The target was the RutC family protein YjgH from Cyanophyceae: MAQNIQRLNPPELGDPSHYGFTNIVLVPAHQTLVFIAGQGGMNQQGNSTDFDSQLSQAFTNLRAALVAVGATPEQVVKITVLSVDHDARKQELISAARNAMWPGDIKPASTLIPVPRLAGEGMLFEIDAMVAIPTPEER

The starting design was a 79-residue minibinder: SEKVLEKKITDDYIALITNKNIYIAVKSDDGVELKFFNFIDFKLKLEDNDFDSEYKQDGKTLTITIETDDGEATLTVEL

The two are predicted to dock like this:
């Protein structure tokens, strides 16, 4: 079943691809929408890790959530990125991680929100996702 | 503070060179792996426009060479 999700970067909005996202993602009717809760980078033991380790782990957790619903990274339509004490170095690391996850032309829309703190003690990074996958055909 | 001096974006990896570190971001089966290499181990110190970089990829092996007037460092990374 073919996906007809459209991804648009109108010239007047600029091309954000080197930051690892797309300006506009159109989801056609009859797709199944999946909402993936924010994924942090702290392991199940609760060990505190630096921002760089949490960034990598959060993307690992996002990938695990995608696998659980039978989705690929290319089926992600929107992400929200939360960055504690955000700065220019963290911006570049987040952009690099997004471009590693979505290396081709098929990238999600994205909002990055600098925050002073996340919900859990020691959390430095969080990412959520909206996903659109084909709705199973009725038999 | 740490400052990004150069960014290379490819389909296989993203490399960031800062005044303190080299970072390599790679898509893995499990998500994104961020590998990090400190310039103190290479005995180099970088500043803006103060180095030459060369990236050579052979299959899954990436070799990055950083050359300054004071020396050269070579990093080999498995992607």
């Amino acid at each position: 079943m073919a996906q007809n999700i459209q991804r648009l970067n109108p010239p007047e909005l600029g091309d954000p691809s080197h930051y690892g996202f797309t300006n506009i993602v159109l989801v056609p009717a009859h797709q199944t929408l999946v909402f993936i809760a924010g994924q942090g980078g702290m392991n199940q033991q609760g060990n505190s890790t630096d921002f760089d380790s949490q960034l990598s782990q959060a993307f690992t957790n996002l990938r695990a959530a995608l696998v659980a619903v039978g989705a690929t990274p290319e089926q992600v339509v929107k992400i929200t990125v939360l960055s504690v004490d955000h700065d220019a170095r963290k911006q570049e690391l987040i952009s690099a991680a997004r471009n590693a996850m979505w290396p081709g032309d098929i990238k999600p829309a994205s909002t990055l929100i600098p925050v002073p703190r996340l919900a859990g003690e020691g959390m430095l990074f969080e990412i959520d996702a909206m996903v659109a996958i084909p709705t199973p055909e009725e038999r | 503070s740490e400052k990004v001096l150069e960014k290379k974006i490819t389909d296989d990896y993203i490399a960031l060179i800062t005044n303190k570190n080299i970072y390599i971001a790679v898509k893995s089966d499990d998500g994104v792996e961020l590998k990090f290499f400190n310039f103190i181990d290479f005995k180099l110190k970088l500043e803006d426009n103060d180095f030459d970089s060369e990236y050579k990829q052979d299959g899954k092996t990436l070799t990055i060479t950083i050359e300054t007037d004071d020396g050269e460092a070579t990093l080999t990374v498995e992607l």

The site on the target was mostly helical. It offered nonpolar side chains, including Leu55, Phe59, Leu93, Ala96, Ala97, Ala100 and Met101, along with charged ones such as Asp50, Asp52, Arg63, Arg89 and Glu92. All structures and binding effects here were model predictions, and experiments might disagree. Each mutant was made from the best design so far, called the parent, and compared with it.

The first mutant changed binder Ile9 to Gln, Ala25 to Thr and Leu34 to Ile, on strands 1, 3 and 4. The starting design had no reliable placement on the target, so the old contacts were unknown. With these substitutions, the binder's predicted hold tightened. Gln9 now rested against target Asn99, Thr25 against target Ala96, and Ile34 against target Leu55. Threonine and isoleucine are beta-branched and suit strands, which may have helped, though no substitution was tested alone. This mutant became the parent.

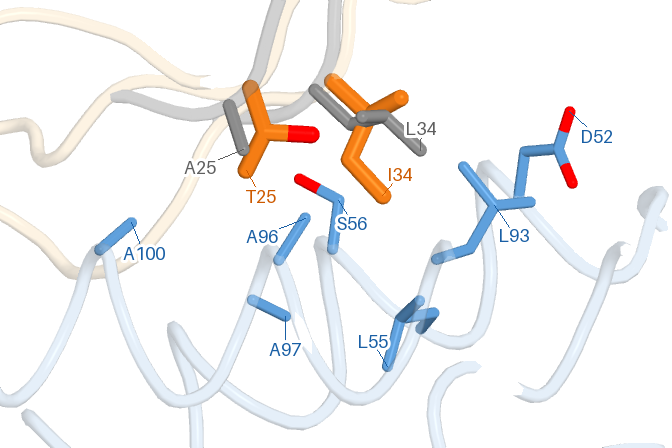
Binder Leu34 to Ile and Ala25 to Thr, with old side chains gray, new ones orange, and target residues, including Leu55 and Ala96, blue. These views use one predicted model apiece and draw its polar contacts as dashes; the discussion ignores those that don't recur across predictions.

Next came Lys7 to Arg and Gln9 to Glu, on the binder's first strand. Lys7 had formed a salt bridge with target Glu92, while Gln9 had touched target Asn99. Predicted binding deteriorated relative to the parent, and the mutant could not be placed reliably. Arginine kept the positive charge, so its different shape, or the new negative charge at position 9, may have been responsible.

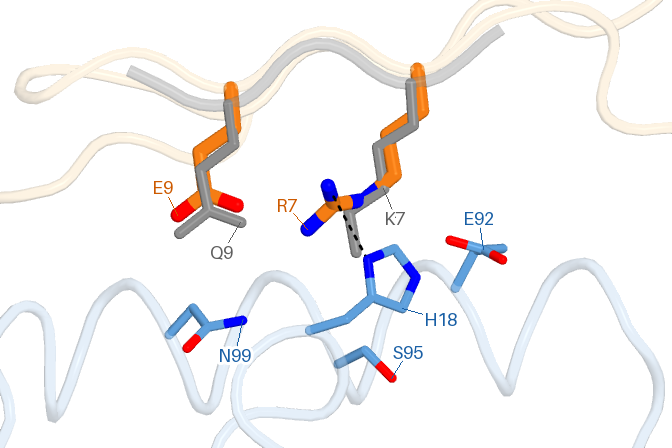
Binder Lys7 to Arg and Gln9 to Glu, near target Glu92 and Asn99.

On strand 3, binder Tyr23 went to Asp and Lys27 to Leu. The tyrosine had lain against target Arg89 and Leu93, hydrogen-bonding to the arginine, and the lysine had met target Ala100. Compared with the parent, the pair produced far looser predicted binding. No dependable complex emerged, but a short, charged aspartate would be a poor replacement for a ring covering a leucine.

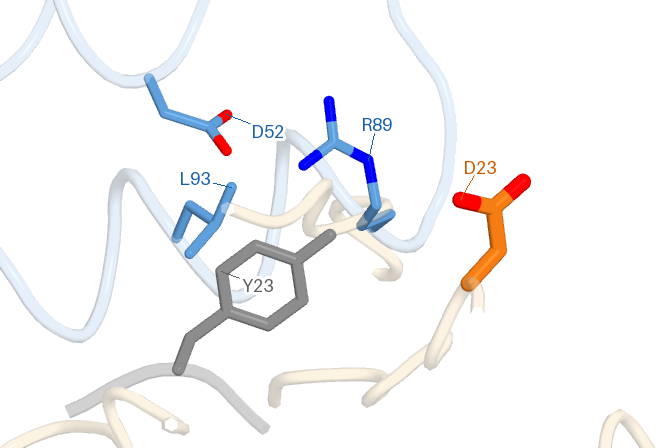
Binder Tyr23 to Asp, overlaid on the parent's pose beside target Asp52, Arg89 and Leu93.

Another mutant paired binder Lys7 to Tyr with Gly31 to Ala. Lys7 had bridged to target Glu92, and Gly31, in a loop, had grazed target Phe59, Thr60, Arg63 and Met101. The pair appeared highly detrimental to modelled binding, leaving the binder's position uncertain. Tyrosine could not supply the positive charge, and alanine may have strained a loop that relied on glycine's flexibility.

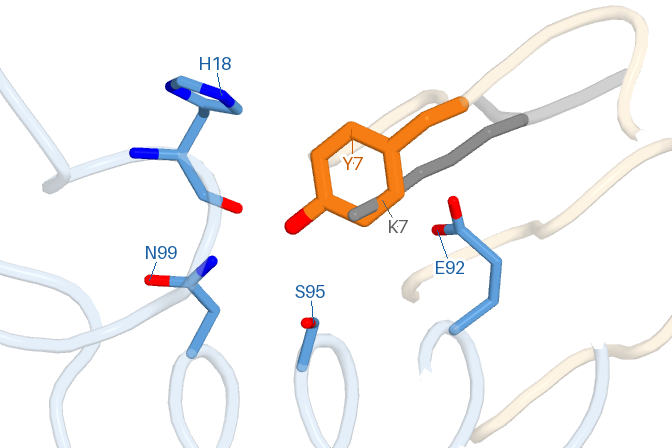
Binder Lys7 to Tyr, overlaid on the parent's pose near target His18 and Glu92.

Binder Tyr23 to Lys was then combined with Val32 to Ile. Tyr23 had contacted target Arg89 and Leu93, while Val32, on strand 4, had nestled among target Phe59, Ala97, Ala100 and Met101. In this model, the substitutions left the binder much worse at binding. There were no trustworthy new contacts to inspect, but losing the ring or crowding the valine's niche could each have mattered.

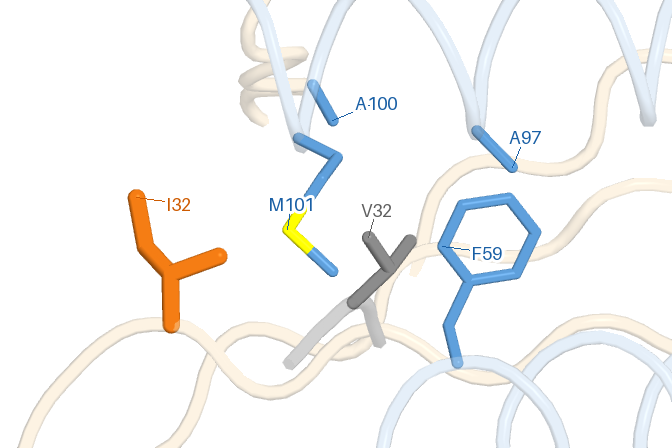
Binder Val32 to Ile, overlaid on the parent's pose among target Phe59, Ala97, Ala100 and Met101.

The next mutant carried binder Glu2 to Pro, Val4 to Ile and Ile14 to Asn. In the opening loop, Glu2 had formed a salt bridge with target Arg89, and Val4 had touched target Arg89 and Glu92. Ile14, on strand 2, had covered target Ala96, Asn99 and Ala100. Adding these substitutions was expected to make binding far weaker. The binder found no clear seat, perhaps because a charge pair and nonpolar packing were disturbed together.

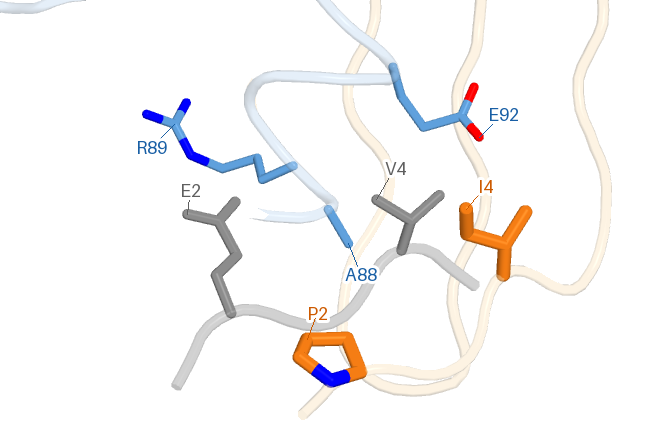
Binder Val4 to Ile and Glu2 to Pro, overlaid on the parent's pose by target Ala88, Arg89 and Glu92.

Binder Ile22 to Leu, on strand 3, came with Ile40 to Asp, in a loop. Neither isoleucine had made lasting contact with the target. With this pair, the computed hold tightened. The new residues made no lasting contact either, so the contacts did not explain the gain. Both substitutions were carried forward.

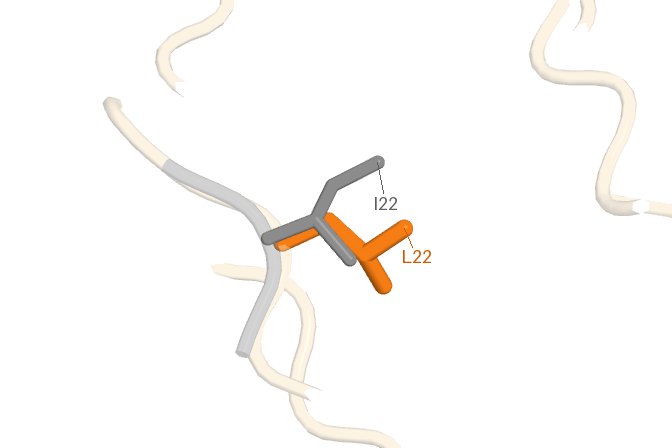
Binder Ile22 to Leu, with no target residue close enough to be drawn.

In the new parent, Tyr23 went to Trp, Lys27 to Arg and Asp30 to Gln. Tyr23 had engaged target Arg89 and Leu93, Lys27 had met target Ala100, and the loop residue Asp30 had brushed target Phe59, Thr60 and Arg63. Predicted binding deteriorated sharply, with no convincing arrangement of the complex. Keeping an aromatic at 23 and a positive charge at 27 was not enough here, possibly because both replacements were bulkier.

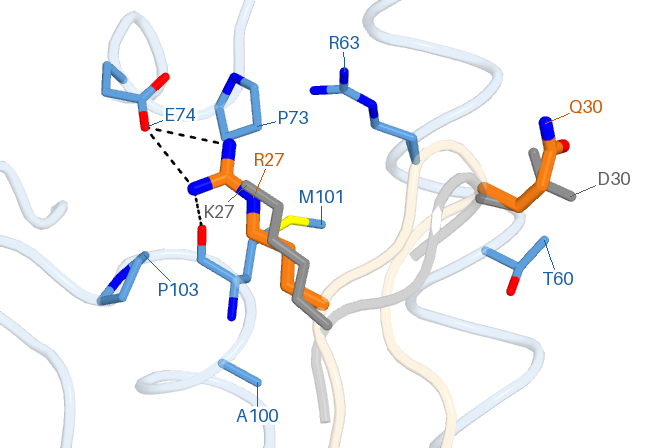
Binder Lys27 to Arg and Asp30 to Gln, near target Thr60, Arg63, Ala100 and Met101.

Binder Lys7 to Arg, Val32 to Phe and Glu33 to Ser followed. In this parent, Lys7 both paired with target Glu92 and hydrogen-bonded to the backbone of target His18. Val32 sat in its nonpolar niche, and Glu33 skimmed target Ser56. Against the parent, the trio produced much looser computed binding and no reliable placement. The larger side chains at 7 and 32 may have fitted poorly.

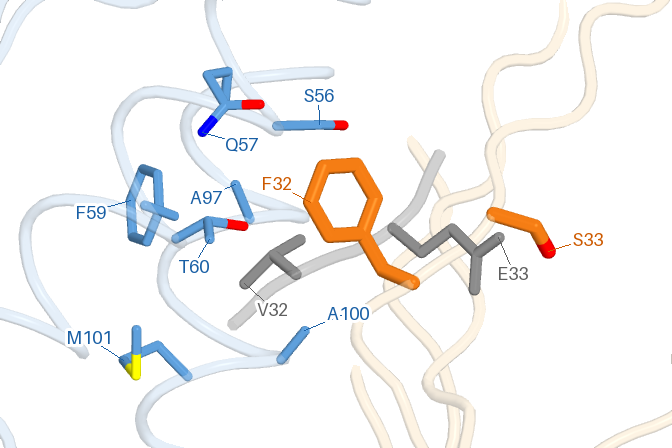
Binder Val32 to Phe and Glu33 to Ser, overlaid on the parent's pose near target Ser56, Phe59 and Met101.

Another mutant changed binder Asn19 to Glu, Lys27 to Tyr and Val32 to Ser. Asn19, in a loop, had no consistent target partner, whereas Lys27 and Val32 had both reached the patch around target Ala100. The combination appeared strongly detrimental to predicted binding. Its contacts could not be resolved, but a small, polar serine would probably have left that patch poorly covered.

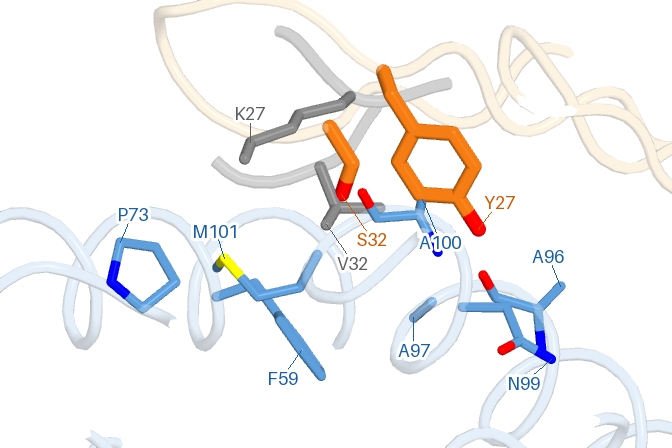
Binder Val32 to Ser and Lys27 to Tyr, overlaid on the parent's pose by target Phe59, Ala100 and Met101.

Binder Lys7 to Asn was paired with Val26 to Trp. Lys7 had linked to target Glu92 and His18, while Val26, on strand 3, had only just reached target Ala100. In this model, the binder was left about as good at binding as before. Asn7 hydrogen-bonded to target Glu92, and Trp26 stayed marginal. Binder Lys27 gained contact with target Met101, and binder Ile34 with target Ser56. These interactions may have offset the lost salt bridge. The parent was retained.

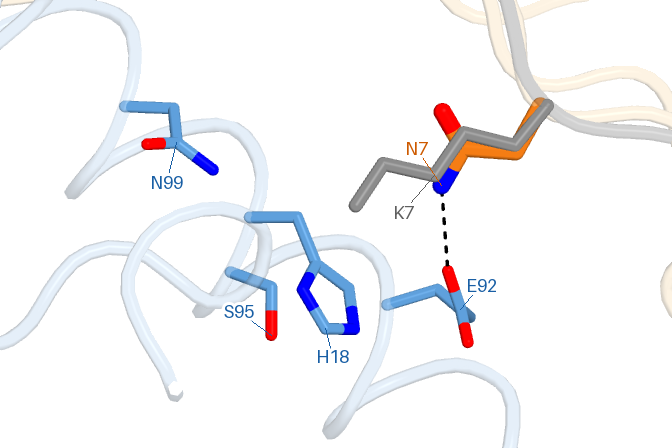
Binder Lys7 to Asn, near target His18, Glu92, Ser95 and Asn99.

Next, binder Glu2 went to Ile and Ile14 to Phe. Glu2 had paired with target Arg89, and Ile14 had lain over target Ala96, Asn99 and Ala100. Adding both was expected to weaken binding greatly, and the binder's location became unclear. Isoleucine could not form the salt bridge, and phenylalanine may have been too large to lie so close to the helix.

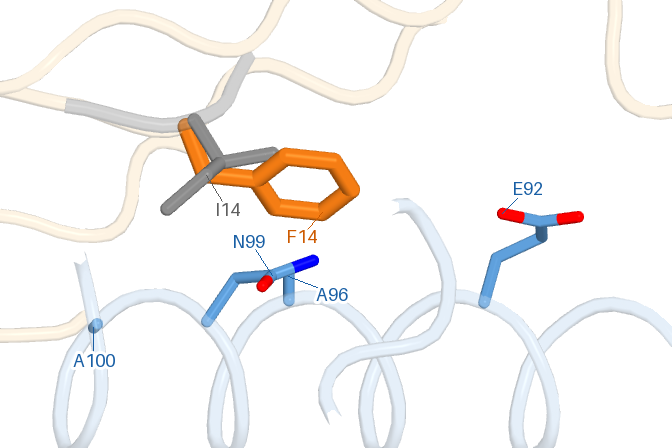
Binder Ile14 to Phe, overlaid on the parent's pose against target Ala96, Asn99 and Ala100.

Binder Lys7 to Arg returned alongside Leu16 to Tyr and Asp30 to Asn. Lys7 had held target Glu92 and His18, Leu16 on strand 2 had pressed against target Glu92 and Leu93, and Asp30 had lightly touched the area around target Thr60. With these substitutions, the predicted hold loosened greatly, and no clear complex formed. Tyrosine's larger ring and hydroxyl may have suited the leucine's space poorly, though Arg7 was also a suspect.

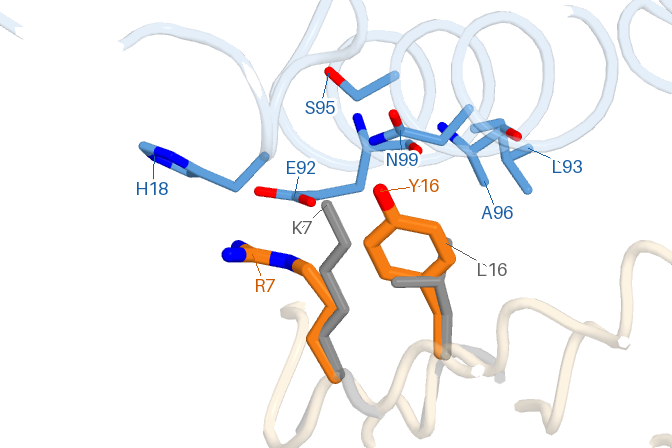
Binder Lys7 to Arg and Leu16 to Tyr, overlaid on the parent's pose near target His18, Glu92 and Leu93.

The following mutant combined binder Gln9 to Glu, Lys27 to Tyr and Glu33 to Ser. The old residues had, respectively, hydrogen-bonded to target Asn99, leaned on target Ala100 and grazed target Ser56. Modelled binding fell far below the parent's, without a dependable placement. Removing glutamine's hydrogen-bond donor or lysine's flexible chain could have contributed, but their effects were not separated.

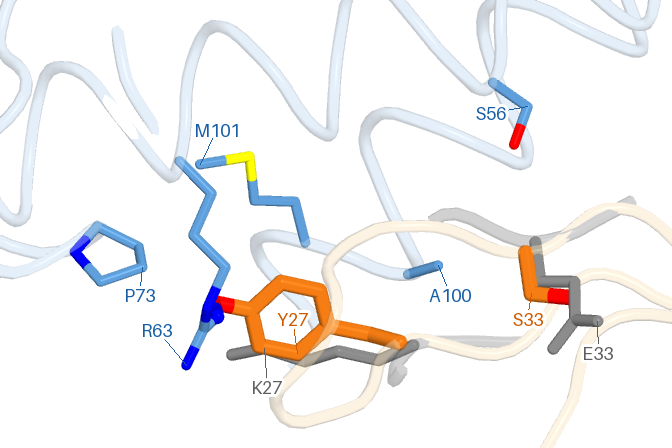
Binder Lys27 to Tyr and Glu33 to Ser, near target Ser56, Arg63, Ala100 and Met101.

Binder Tyr23 to Arg came with Asp29 to Trp. Tyr23 had rested on target Arg89 and Leu93, while the loop residue Asp29 had scarcely met target Arg63. Compared with the parent, the pair produced far looser predicted binding. The new geometry was uncertain, but an arginine at 23 could have been repelled by target Arg89.

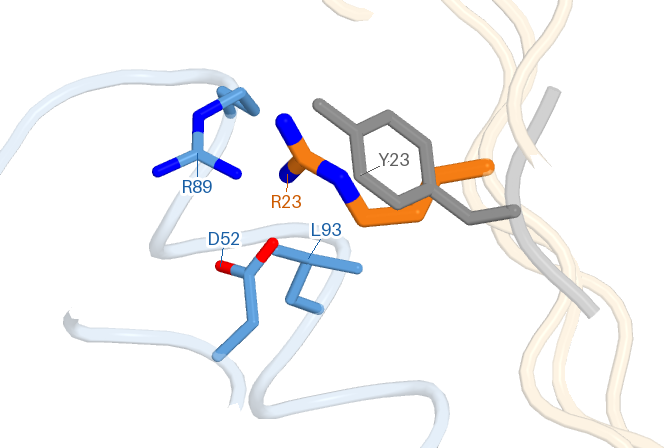
Binder Tyr23 to Arg, overlaid on the parent's pose beside target Asp52, Arg89 and Leu93.

Then binder Ile14 went to Thr and Phe36 to Arg. Ile14 had covered target Ala96, Asn99 and Ala100, and Phe36, on strand 4, had made no sustained target contact. The pair appeared highly beneficial to predicted binding. Thr14 kept the contact with target Ala96, while Arg36 formed salt bridges with target Asp50 and Asp52 and lay against the latter. Binder Val4 also gained packing against target Ala88 and Arg89, and binder Thr18 against that same arginine. Matching the acidic patch was a plausible cause, although the smaller threonine may also have let the sheet settle. This mutant became the parent.

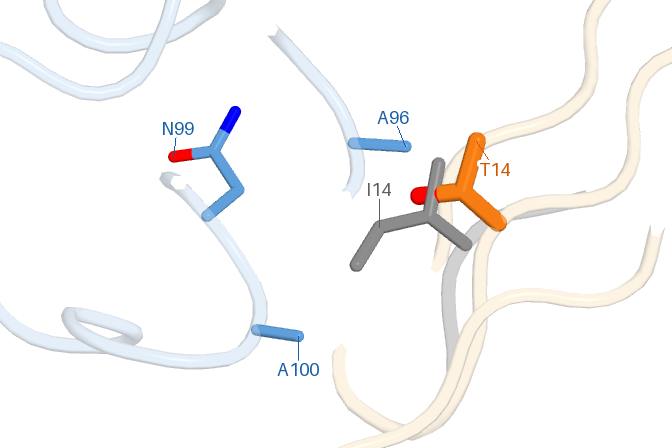
Binder Ile14 to Thr, beside target Ala96, Asn99 and Ala100.

From there, binder Glu2 went to Lys, Gly31 to Gln and Val32 to Phe. Glu2 had bridged to target Arg89, and Gly31 had skimmed target Phe59, Arg63 and Met101. Val32 had filled its niche while its backbone hydrogen-bonded to target Ser56. In this model, the mutant was much worse at binding. Lys2 traded the salt bridge for a backbone-to-backbone hydrogen bond with target Arg89, and Gln31 grazed target Thr60. Phe32 kept the backbone bond and reached target Leu55 and Ala96, but lost target Phe59 and Met101. Binder Tyr23 lost its hydrogen bond to target Arg89 and its contact with target Asp52, while binder Ile34 moved from target Leu55 to Leu93. Extra bulk and a reversed charge may together have shifted the interface.

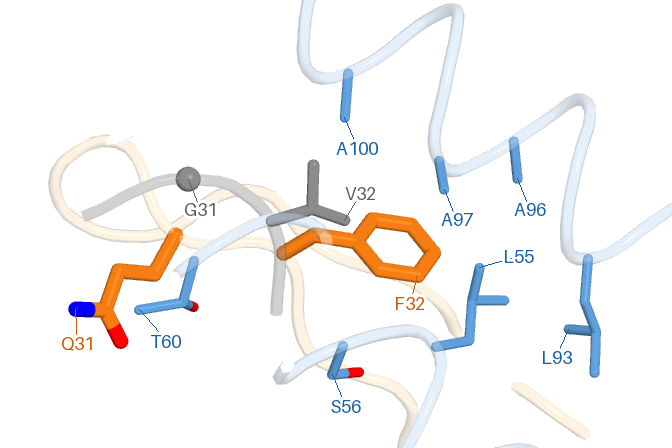
Binder Val32 to Phe and Gly31 to Gln, near target Leu55, Ser56, Thr60 and Ala97.

Binder Glu2 to Lys was also tried with Val4 to Asp and Asp29 to Gln. Glu2 had paired with target Arg89, Val4 had touched target Ala88, Arg89 and Glu92, and Asp29 had brushed target Arg63. Adding these substitutions was expected to make binding weaker. Lys2 and Asp4 made no lasting target contact, and Gln29 remained peripheral. Binder Leu5 moved against target Ala88 and Arg89, apparently without making up for the lost salt bridge and valine packing.

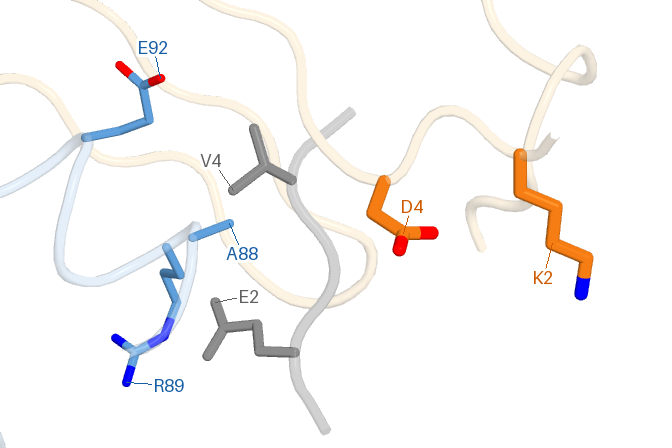
Binder Val4 to Asp and Glu2 to Lys, near target Ala88, Arg89 and Glu92.

The best design overall carried Ile9 to Gln, Ile14 to Thr, Ile22 to Leu, Ala25 to Thr, Leu34 to Ile, Phe36 to Arg and Ile40 to Asp. It had a confidently modelled interface and was predicted to bind far better than the start.

Its sequence was: SEKVLEKKQTDDYTALITNKNLYITVKSDDGVEIKRFNFDDFKLKLEDNDFDSEYKQDGKTLTITIETDDGEATLTVEL

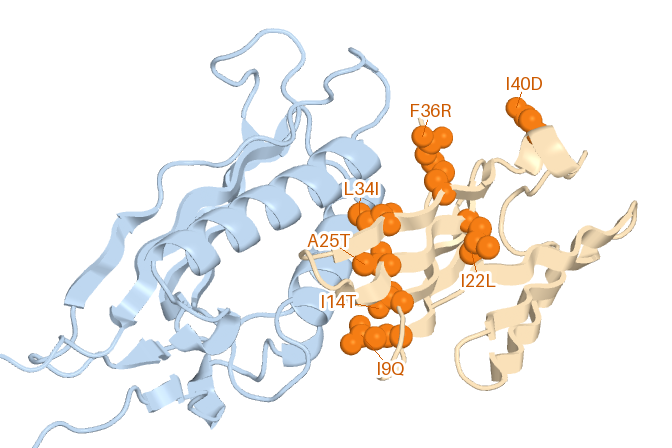
The whole final complex, with the target pale blue, the binder pale orange, and side chains that differ from the start as orange spheres.

Against this target, the predictions favored a sheet of modestly sized side chains laid across the helices. Binder Val32 fitted among target Phe59, Ala97, Ala100 and Met101, Ile34 met target Leu55, and Leu16 met target Leu93. Binder threonines at 14 and 25 sat against target Ala96, with Lys27 over target Ala100. Binder Tyr23 combined ring packing with a hydrogen bond to target Arg89.

Around that center, the predictions favored complementary charges: binder Glu2 for target Arg89, with Val4 packed alongside, binder Lys7 for target Glu92, and binder Arg36 for target Asp50 and Asp52. A hydrogen-bonding asparagine at 7 was tolerated in one mutant.

Because substitutions always came in groups, the things to avoid were less certain individually. Still, predicted binding suffered in every mutant that replaced binder Glu2, Val4, Tyr23, Lys27 or Val32, or that put Arg or Tyr at 7, Glu at 9, or Phe or Asn at 14. The favored binder kept its central side chains compact, retained the tyrosine, and met the surrounding charges with opposite ones.